The target is probable alpha-galactosidase A from Aspergillus fumigatus, specifically its ricin B-type lectin domain.

Target sequence: CSTVIPTGIVFNTASGNCLTDENGERVGFEACRGSETQIWQVSELGYLRPLSRTSHCLTGGSQASVQLCTEQKNQQWAYAITGILKNEHTEMCLTEGTGISQCGFERDSQVFGLPSGVDIKP

Starting antibody Fv, numbered sequentially along each chain: VH: QVQLQQSGPRLVRPSQTLSLTCAISGDSLSSRRVLASWIRQSPSRGLEWLGRTSFRPDGNDDYAVSVKSRITVNPDTSRNQFTLQLNSVTPEDTALYYCARDDLASPIPPNVFYYWGQGTLVTVSS VL: QSALTQPASVSGSPGQSITISCTGTSSDVGSLILVSWYQQHPDKAPKVLLYEVSNRPSGVSSRFSGSKSGNTASLTISGLQAEDQADYHCSSLDSSEYTVFGGGTKLTVL

Co-folded model of the target and the binder:
Amino acid sequence: CSTVIPTGIVFNTASGNCLTDENGERVGFEACRGSETQIWQVSELGYLRPLSRTSHCLTGGSQASVQLCTEQKNQQWAYAITGILKNEHTEMCLTEGTGISQCGFERDSQVFGLPSGVDIKP
Amino acid sequence: QVQLQQSGPRLVRPSQTLSLTCAISGDSLSSRRVLASWIRQSPSRGLEWLGRTSFRPDGNDDYAVSVKSRITVNPDTSRNQFTLQLNSVTPEDTALYYCARDDLASPIPPNVFYYWGQGTLVTVSS
Amino acid sequence: QSALTQPASVSGSPGQSITISCTGTSSDVGSLILVSWYQQHPDKAPKVLLYEVSNRPSGVSSRFSGSKSGNTASLTISGLQAEDQADYHCSSLDSSEYTVFGGGTKLTVL
């Protein structure tokens, strides 16, 4: 009955596209497929690590990216009951299309499903 | 209660186009939180996913490699339905065809087919 | 040729537990953490039993459970009943396309 780290896809609930570790430091949304570039481990501290590169973390700045994990707030994400993922440093939201944008409460591009069992603690 | 009702011909001649329609009741496709697929089943190949549509201009439509050159899945949100067109059919396309959809709004992943039509057995024969 | 391999048939007696396996056969099938299981009675459409390995949709009996180990996912049916006699299909994502299905397993209740 114990789960180690919730692991699975992060998908936009309107489009059905999956958060994808792209080449270099790029991150985007693509059709879901069975690739480790689309499987993410979600820690209770809010770090999102792709299975393709488990030493790397989803990172917020002027754009969303995947970079080496640093234990800094720009790699921590809060997941609200509304489905938004807000970066703890920039206070902006993960956004399909633009990568990261100002949070909007009813924006389809900012509402995501996460793996079963995710429980991010403040 | 969501229901998927299929319609279309049961006999198609080789080289012609197979067209099937799936009408959805009990839910509105205008919400755009739905992915819809066609899946077929035959004794030799079992269940075989064919393609999907997201009902969104910014969403991805995907088609199985085996049929990619011949298939189109067309959404019609105004009629609350979607269609399959499979061109240039051969007897190997004889199968029981299902439409199916997922439900993205109930945080169920997009690869989970929660609702299915009743199935349409299509025979391709001269 | 399916990227997911299931046994062709399994059988059990009422009240027993049985397990049906689903094994990824190549690197084309990613992690089985996204595996789903479907039950299909004769002349009926499949019905989802489990998704993401072990999650049961509302209305599915707790007698159905799932697990995975390595590149093999398993569906376990406890307290086997006559109505469990059906075909069972696993599915997952493929590296090159959206969804692949296993070949199916016919369960016979003796």
């Amino acid at each position: 009955c114990s789960t180690v780290i919730p692991t699975g896809i992060v998908f936009n609930t309107a489009s059905g596209n999956c958060l994808t570790d792209e080449n270099g430091e790029r991150v985007g949304f693509e059709a879901c497929r069975g690739s480790e570039t689309q499987i993410w481990q979600v820690s209770e501290l809010g770090y999102l690590r792709p299975l393709s590169r488990t030493s790397h973390c989803l990172t917020g700045g002027s754009q969303a990216s995947v970079q080496l994990c640093t234990e800094q707030k720009n790699q921590q994400w809060a997941y609200a009951i509304t489905g938004i993922l807000k970066n703890e440093h920039t206070e902006m939201c993960l956004t399909e299309g633009t990568g990261i944008s100002q949070c909007g409460f009813e924006r389809d591009s900012q509402v995501f499903g996460l793996p079963s069992g995710v429980d991010i603690k403040p | 209660q969501v229901q998927l009702q299929q319609s279309g011909p049961r006999l198609v001649r080789p080289s012609q186009t197979l067209s099937l329609t799936c009408a959805i009741s009990g839910d509105s496709l205008s919400s755009r939180r739905v992915l819809a697929s066609w899946i077929r089943q035959s004794p030799s190949r079992g269940l075989e996913w064919l393609g999907r549509t997201s009902f969104r201009p910014d969403g991805n439509d995907d088609y199985a490699v085996s049929v990619k050159s011949r298939i189109t899945v067309n959404p019609d949100t105004s009629r609350n339905q979607f269609t399959l067109q499979l061109n240039s059919v051969t007897p190997e396309d004889t199968a029981l065809y299902y439409c199916a959809r997922d439900d993205l709004a109930s945080p169920i992943p997009p690869n989970v087919f929660y609702y299915w039509g009743q199935g349409t057995l299509v025979t391709v024969s001269s | 040729q399916s990227a997911l391999t299931q046994p062709a048939s399994v059988s059990g007696s009422p009240g027993q537990s049985i397990t049906i396996s689903c094994t990824g056969t190549s690197s084309d099938v990613g992690s089985l953490i996204l595996v789903s299981w479907y039950q299909q009675h004769p002349d009926k459409a499949p019905k989802v039993l489990l998704y993401e390995v072990s999650n049961r949709p509302s209305g599915v009996s707790s007698r159905f459970s799932g697990s995975k180990s390595g590149n093999t996912a398993s569906l376990t049916i406890s307290g086997l009943q006559a109505e469990d006699q059906a075909d069972y299909h696993c599915s997952s994502l493929d590296s090159s396309e959206y969804t692949v299905f296993g070949g199916g397993t016919k369960l016979t209740v003796l």

All structures and binding outcomes here come from prediction, not measurement.

## Trial 1

Is the predicted effect of heavy R33→G/light I33→L/light Y98→G on affinity enhancing, neutral or detrimental?

Strongly enhancing, and this becomes the working design. Heavy G33 gives up the arginine's hydrogen bond to target T13 and salt bridge to D108. Light L33 loosens against target T7 and I39, and light G98 leaves target C32. Elsewhere, heavy P107 settles on target F11 and G113, and the heavy D58 backbone bonds to target N17. Removing bulk may let the loops seat better, though no single mutation can be credited.

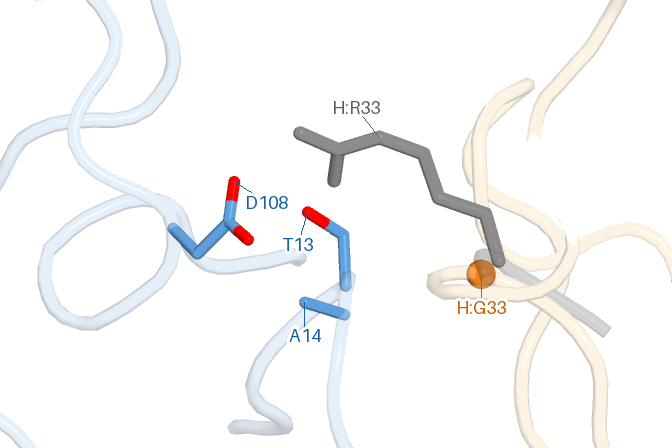
Heavy R33→G beside target T13, A14 and D108, with the old side chain gray, the new one orange and target residues blue. Throughout, dashed lines are the polar contacts of just the one model drawn; the text counts only contacts that most of the models share.

## Trial 2

Is heavy P110→T/light N55→S/light D94→E a predicted upgrade over the working design?

No, it is a large downgrade and is discarded. Before the change, heavy P110 lies against target I9, F11, G16 and C32, light N55 hydrogen-bonds to target S116, and light D94 grazes target R33. The variant cannot be placed reliably on the target, so its contacts are unknown. Losing the rigid, nonpolar proline ring is one plausible cause.

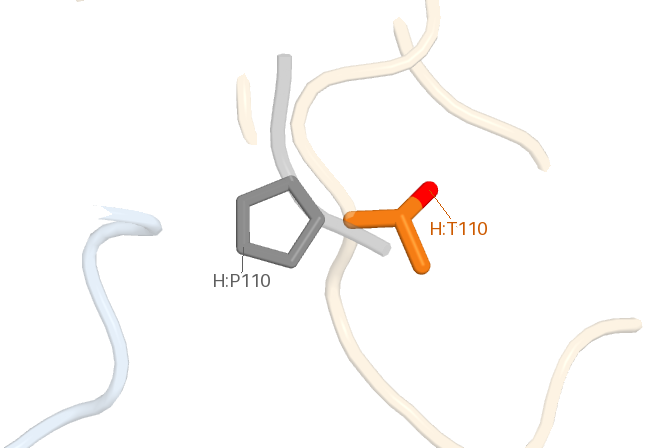
Heavy P110→T, with the old binder laid onto the new pose and no target residue near enough to draw.

## Trial 3

Which way does computed binding move with heavy R56→G/heavy N60→K/light S95→E?

It stays about flat, so the working design stands. Heavy G56 loses the salt bridge to target D108 and most contact with A14. Heavy K60 trades a hydrogen bond to target N17 for packing there and a bond to the F29 backbone. Light E95 keeps one bond to target R33 and meets S35, while heavy R32 and G33 gain bonds to target T13 and A14. Gains and losses may cancel.

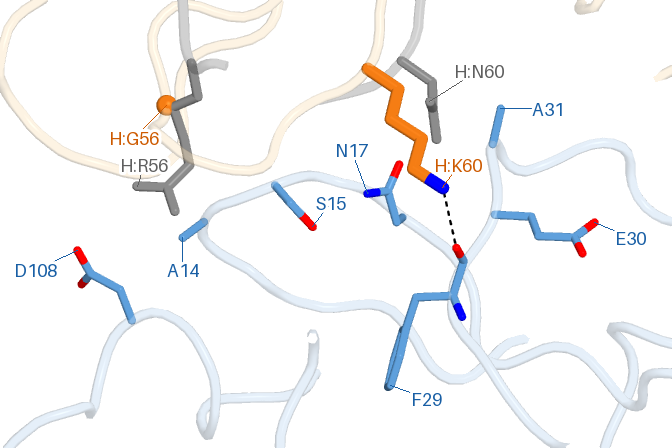
Heavy N60→K/R56→G with target A14, N17, F29 and D108 among the surrounding residues.

## Trial 4

How does heavy D58→R/L104→F/I108→R compare with the working design in predicted affinity?

It falls short and is set aside. Heavy R58 swaps a backbone bond to target N17 for a salt bridge to E106, while heavy 108 still only brushes target F11. Heavy F104 adds target A14 and S15 to the leucine's contacts, but heavy R56 comes off target A14 and heavy P107 leaves target F11 and G113. The larger ring may displace its neighbors.

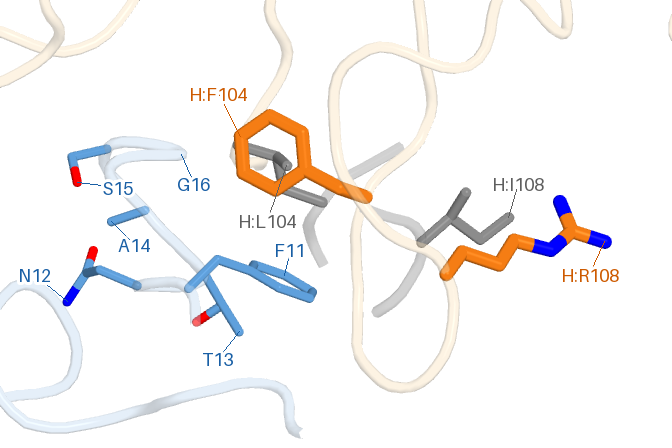
Heavy L104→F/I108→R beside the target stretch from F11 to G16.

## Trial 5

Would heavy N60→K/A105→E/P107→G be expected to raise or lower binding?

Raise it slightly, most likely, and all three mutations carry forward. Where asparagine makes a hydrogen bond to target N17, the longer heavy K60 lies across target N17, E30 and A31. Heavy 105 remains at the fringe of target T13, and heavy G107 gives up the proline's packing on target F11 and G113. Heavy L35 gains target G16, and light S95 gains target S35. The broader packing may narrowly outweigh the loss.

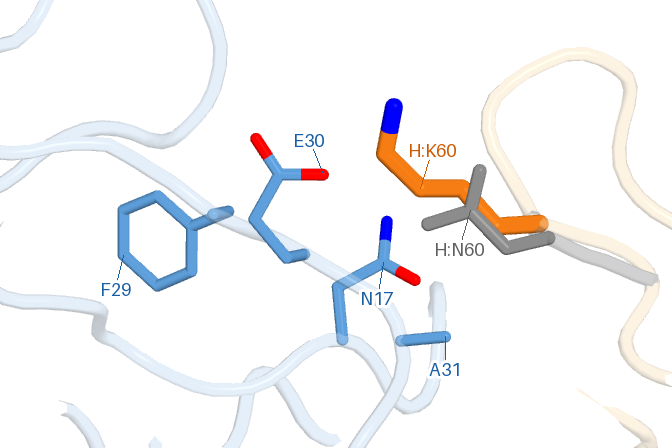
Heavy N60→K beside target N17, F29, E30 and A31.

## Trial 6

Is predicted binding lost with heavy R56→G/L104→F/P109→S?

Yes, it declines sharply, and nothing is kept. Heavy G56 loses the salt bridge to target D108. Heavy F104 only skims target T13, whereas leucine rests on both F11 and T13, and heavy 109 shifts from target F11 to I9. Heavy P57 moves onto target A14 and D108, but that seems poor compensation for losing both a charge pair and nonpolar cover over target F11.

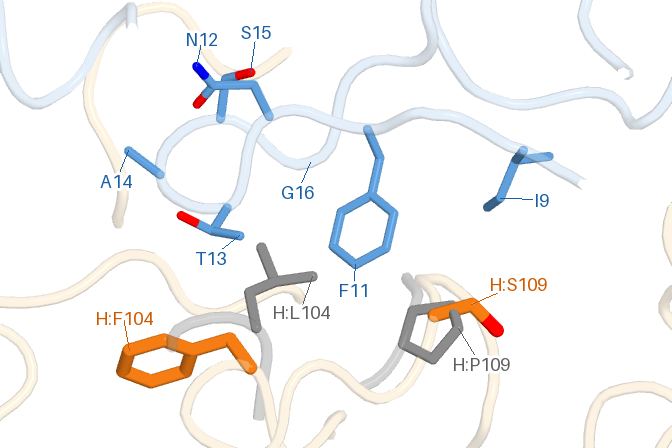
Heavy L104→F/P109→S with target I9 and F11 through G16.

## Trial 7

Is heavy K60→Q enhancing, neutral or detrimental for modelled affinity?

About neutral, so lysine stays. Glutamine keeps contact with target E30 and replaces packing on N17 and A31 with hydrogen bonds to the F29 and A31 backbones. Light L33 also slips off target T7. This single mutation suggests that heavy 60 does not need a positive charge, despite the nearby target glutamate.

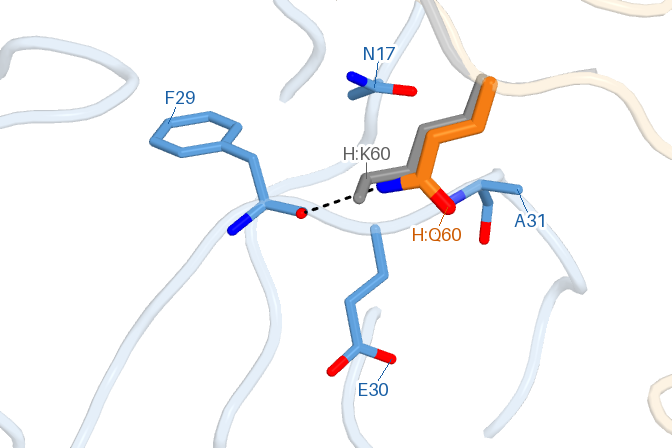
Heavy K60→Q beside target N17, F29, E30 and A31.

## Trial 8

Is heavy D58→N/heavy L104→F/light S95→E an upgrade in predicted binding?

No, it is a downgrade, and the working design is unchanged. Heavy 58 and light 95 keep their bonds to target N17 and R33, which use the binder's backbone and so can survive a side-chain swap. Heavy F104 spreads onto target A14 and G16, while heavy L35, R56 and P110 lose target G16, A14 and C32, respectively. Crowding by phenylalanine is a reasonable suspicion, though it is not isolated.

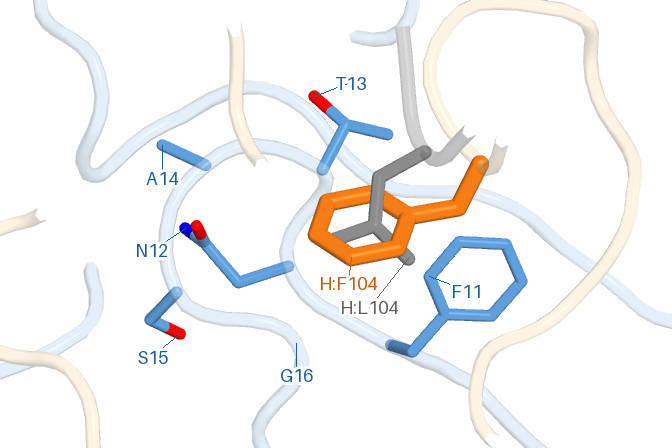
Heavy L104→F beside target F11 through G16.

## Trial 9

In which direction does modelled binding move with heavy R56→G/D58→G/L104→F?

Downward, so these mutations are dropped. Heavy G56 loses target A14 and D108, while heavy G58 retains its backbone bond to target N17. Heavy F104 again reaches target A14 and G16, and heavy K60 gains a salt bridge to target E30, but heavy P110 leaves target I9. Phenylalanine is the common thread with trials 4, 6 and 8, although two new glycines could also make their loop too flexible.

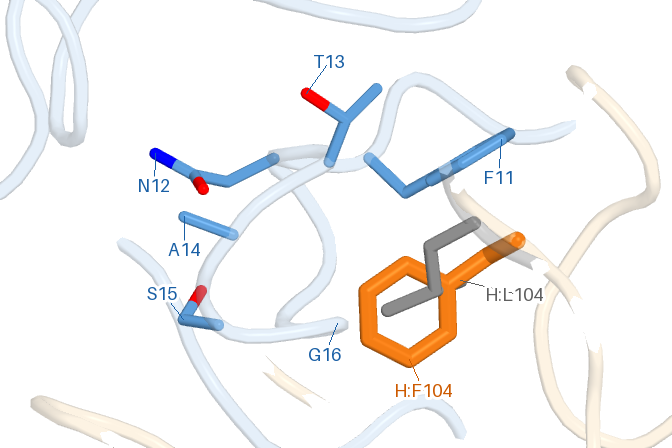
Heavy L104→F with target F11, N12, T13, A14, S15 and G16.

## Trial 10

How does the computed affinity of heavy G107→F compare with that of the working design?

It comes out ahead, and the variant becomes the working design. Glycine merely grazes target F11, whereas phenylalanine nestles against target T13, G83, V111, F112 and G113. Heavy R52 also gains a hydrogen bond to the target C32 backbone. The gain belongs to this one mutation, probably because its ring buries a largely nonpolar patch that glycine cannot reach.

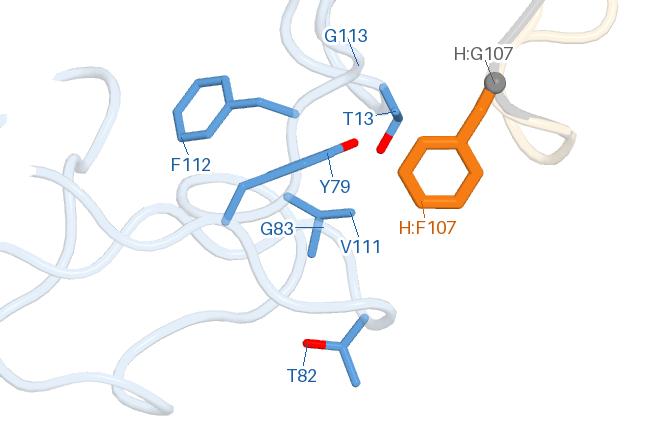
Heavy G107→F among target T13, Y79, T82, G83 and V111 through G113.

## Trial 11

Should heavy G59→S/K60→N/P109→L be expected to raise or lower binding?

Lower it, most likely, so none is adopted. Heavy S59 loses faint contact with target S15 and N17, and the shorter heavy N60 scarcely reaches target N17, E30 and A31. Heavy L109 keeps target F11 and adds I9. Heavy R56 stops packing against target A14 and D108; heavy R32 pairs with that aspartate but approaches the like-charged target R107. Looser seating of the heavy 56–60 loop may explain the decline.

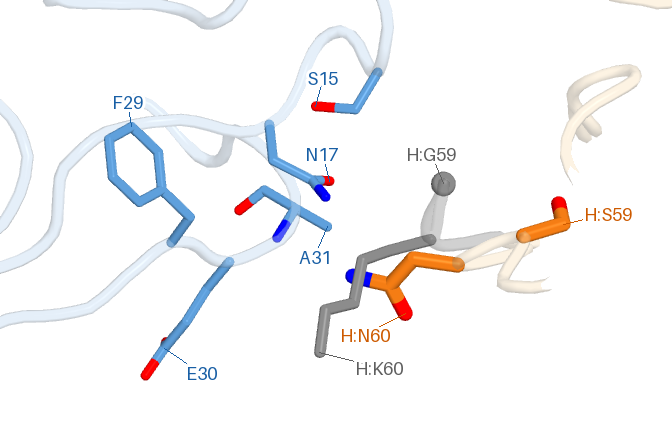
Heavy K60→N/G59→S beside target S15, N17 and F29 through A31.

## Trial 12

Is any predicted binding lost with heavy F107→G/light P57→A/light S95→E?

Yes, it declines, and the working design stands. Heavy G107 vacates the patch around target V111, F112 and G113, and the heavy R52 bond to target C32 disappears. Light 57 has no lasting target contact in either form, and light E95 keeps target R33 and S35. Since this reverses trial 10, the missing ring is the likeliest cause.

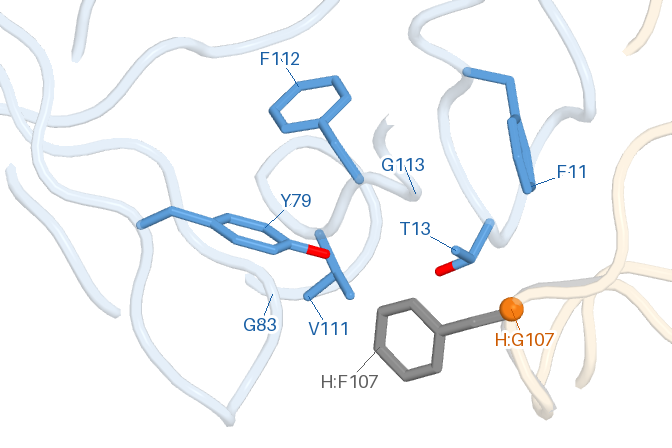
Heavy F107→G near target F11, T13, Y79, G83 and V111 through G113.

## Trial 13

Does heavy K60→Y/heavy E105→Q/light S96→Q count as enhancing, neutral or detrimental for predicted affinity?

Roughly neutral, and it is not carried forward. Heavy Y60 covers target N17, E30 and A31 much as lysine does, though without the backbone bond to N17. Heavy Q105 only brushes target T13, and light Q96 loses a backbone bond to target R33. A new backbone bond between heavy G33 and target A14 may help offset the losses.

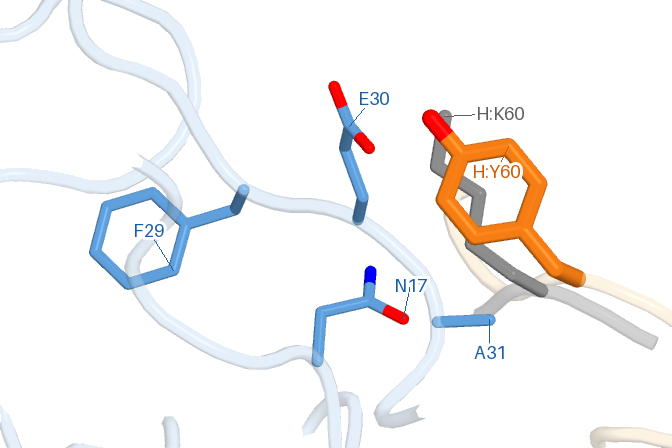
Heavy K60→Y beside target N17, F29, E30 and A31.

## Trial 14

Is heavy G33→V an upgrade over the working design in modelled binding?

No, it is a sideways move, so glycine stays. Glycine lightly touches target T13 and A14, while valine makes no stable contact. Nearby, heavy R32 gains a salt bridge to target D108 and heavy V34 meets target A14 and S15, as heavy L35, R56 and D62 lose some packing. The contacts appear to be redistributed without net benefit.

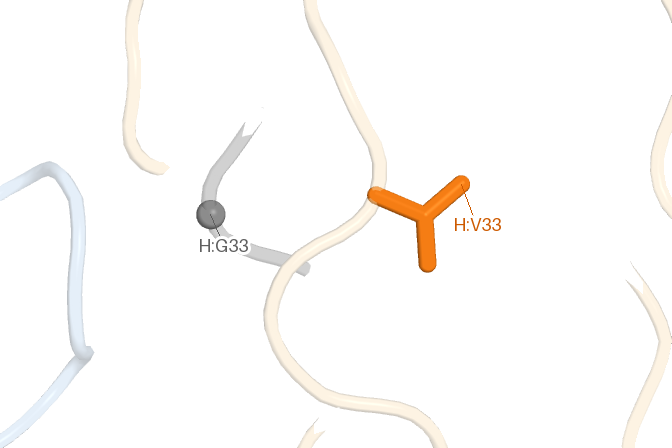
Heavy G33→V, with the old binder laid onto the new pose and no target residue close enough to show.

## What the target wants

Which design comes out best?

The design from trial 10, with a confidently modelled interface and far better predicted binding than the start. It carries heavy R33→G/N60→K/A105→E/P107→F and light I33→L/Y98→G.

Final sequence: VH: QVQLQQSGPRLVRPSQTLSLTCAISGDSLSSRGVLASWIRQSPSRGLEWLGRTSFRPDGKDDYAVSVKSRITVNPDTSRNQFTLQLNSVTPEDTALYYCARDDLESFIPPNVFYYWGQGTLVTVSS VL: QSALTQPASVSGSPGQSITISCTGTSSDVGSLLLVSWYQQHPDKAPKVLLYEVSNRPSGVSSRFSGSKSGNTASLTISGLQAEDQADYHCSSLDSSEGTVFGGGTKLTVL

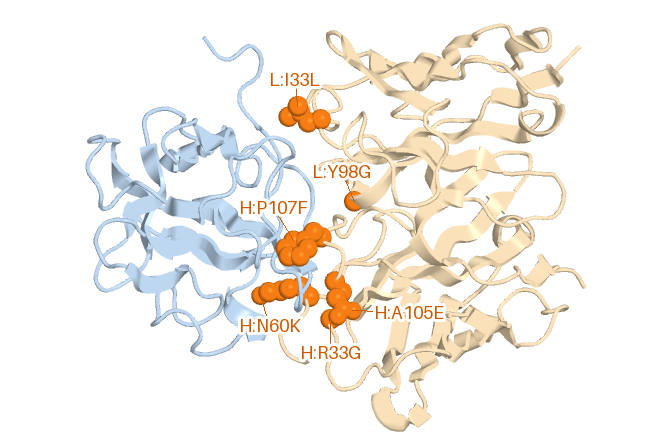
The final complex, with the target pale blue, the binder pale orange and side chains that differ from the start as orange spheres.

What do the predictions favor?

They favor nonpolar cover over target I9, F11 and T13, supplied by heavy L104, P109 and P110, and a phenylalanine at heavy 107 reaching target V111 through G113. That ring is the only gain traced to a single mutation. Heavy 60 suits a side chain long enough to reach target E30 and A31: lysine, glutamine or apparently tyrosine. Glycine and valine serve about equally at heavy 33.

Around this core, heavy R56 and D62 form salt bridges with target D108 and R33, although one variant loses the first at no net cost. Light L93 rests on target C32 through G34, the light S95 and S96 backbones bond to target R33, and light E52 and N55 bond to target S116.

The predictions argue against stripping the ring from heavy 107 and against phenylalanine at heavy 104, which appears only in poorer variants, though always with other mutations. Replacing heavy P109 or P110 also looks risky, again on the evidence of combined mutations.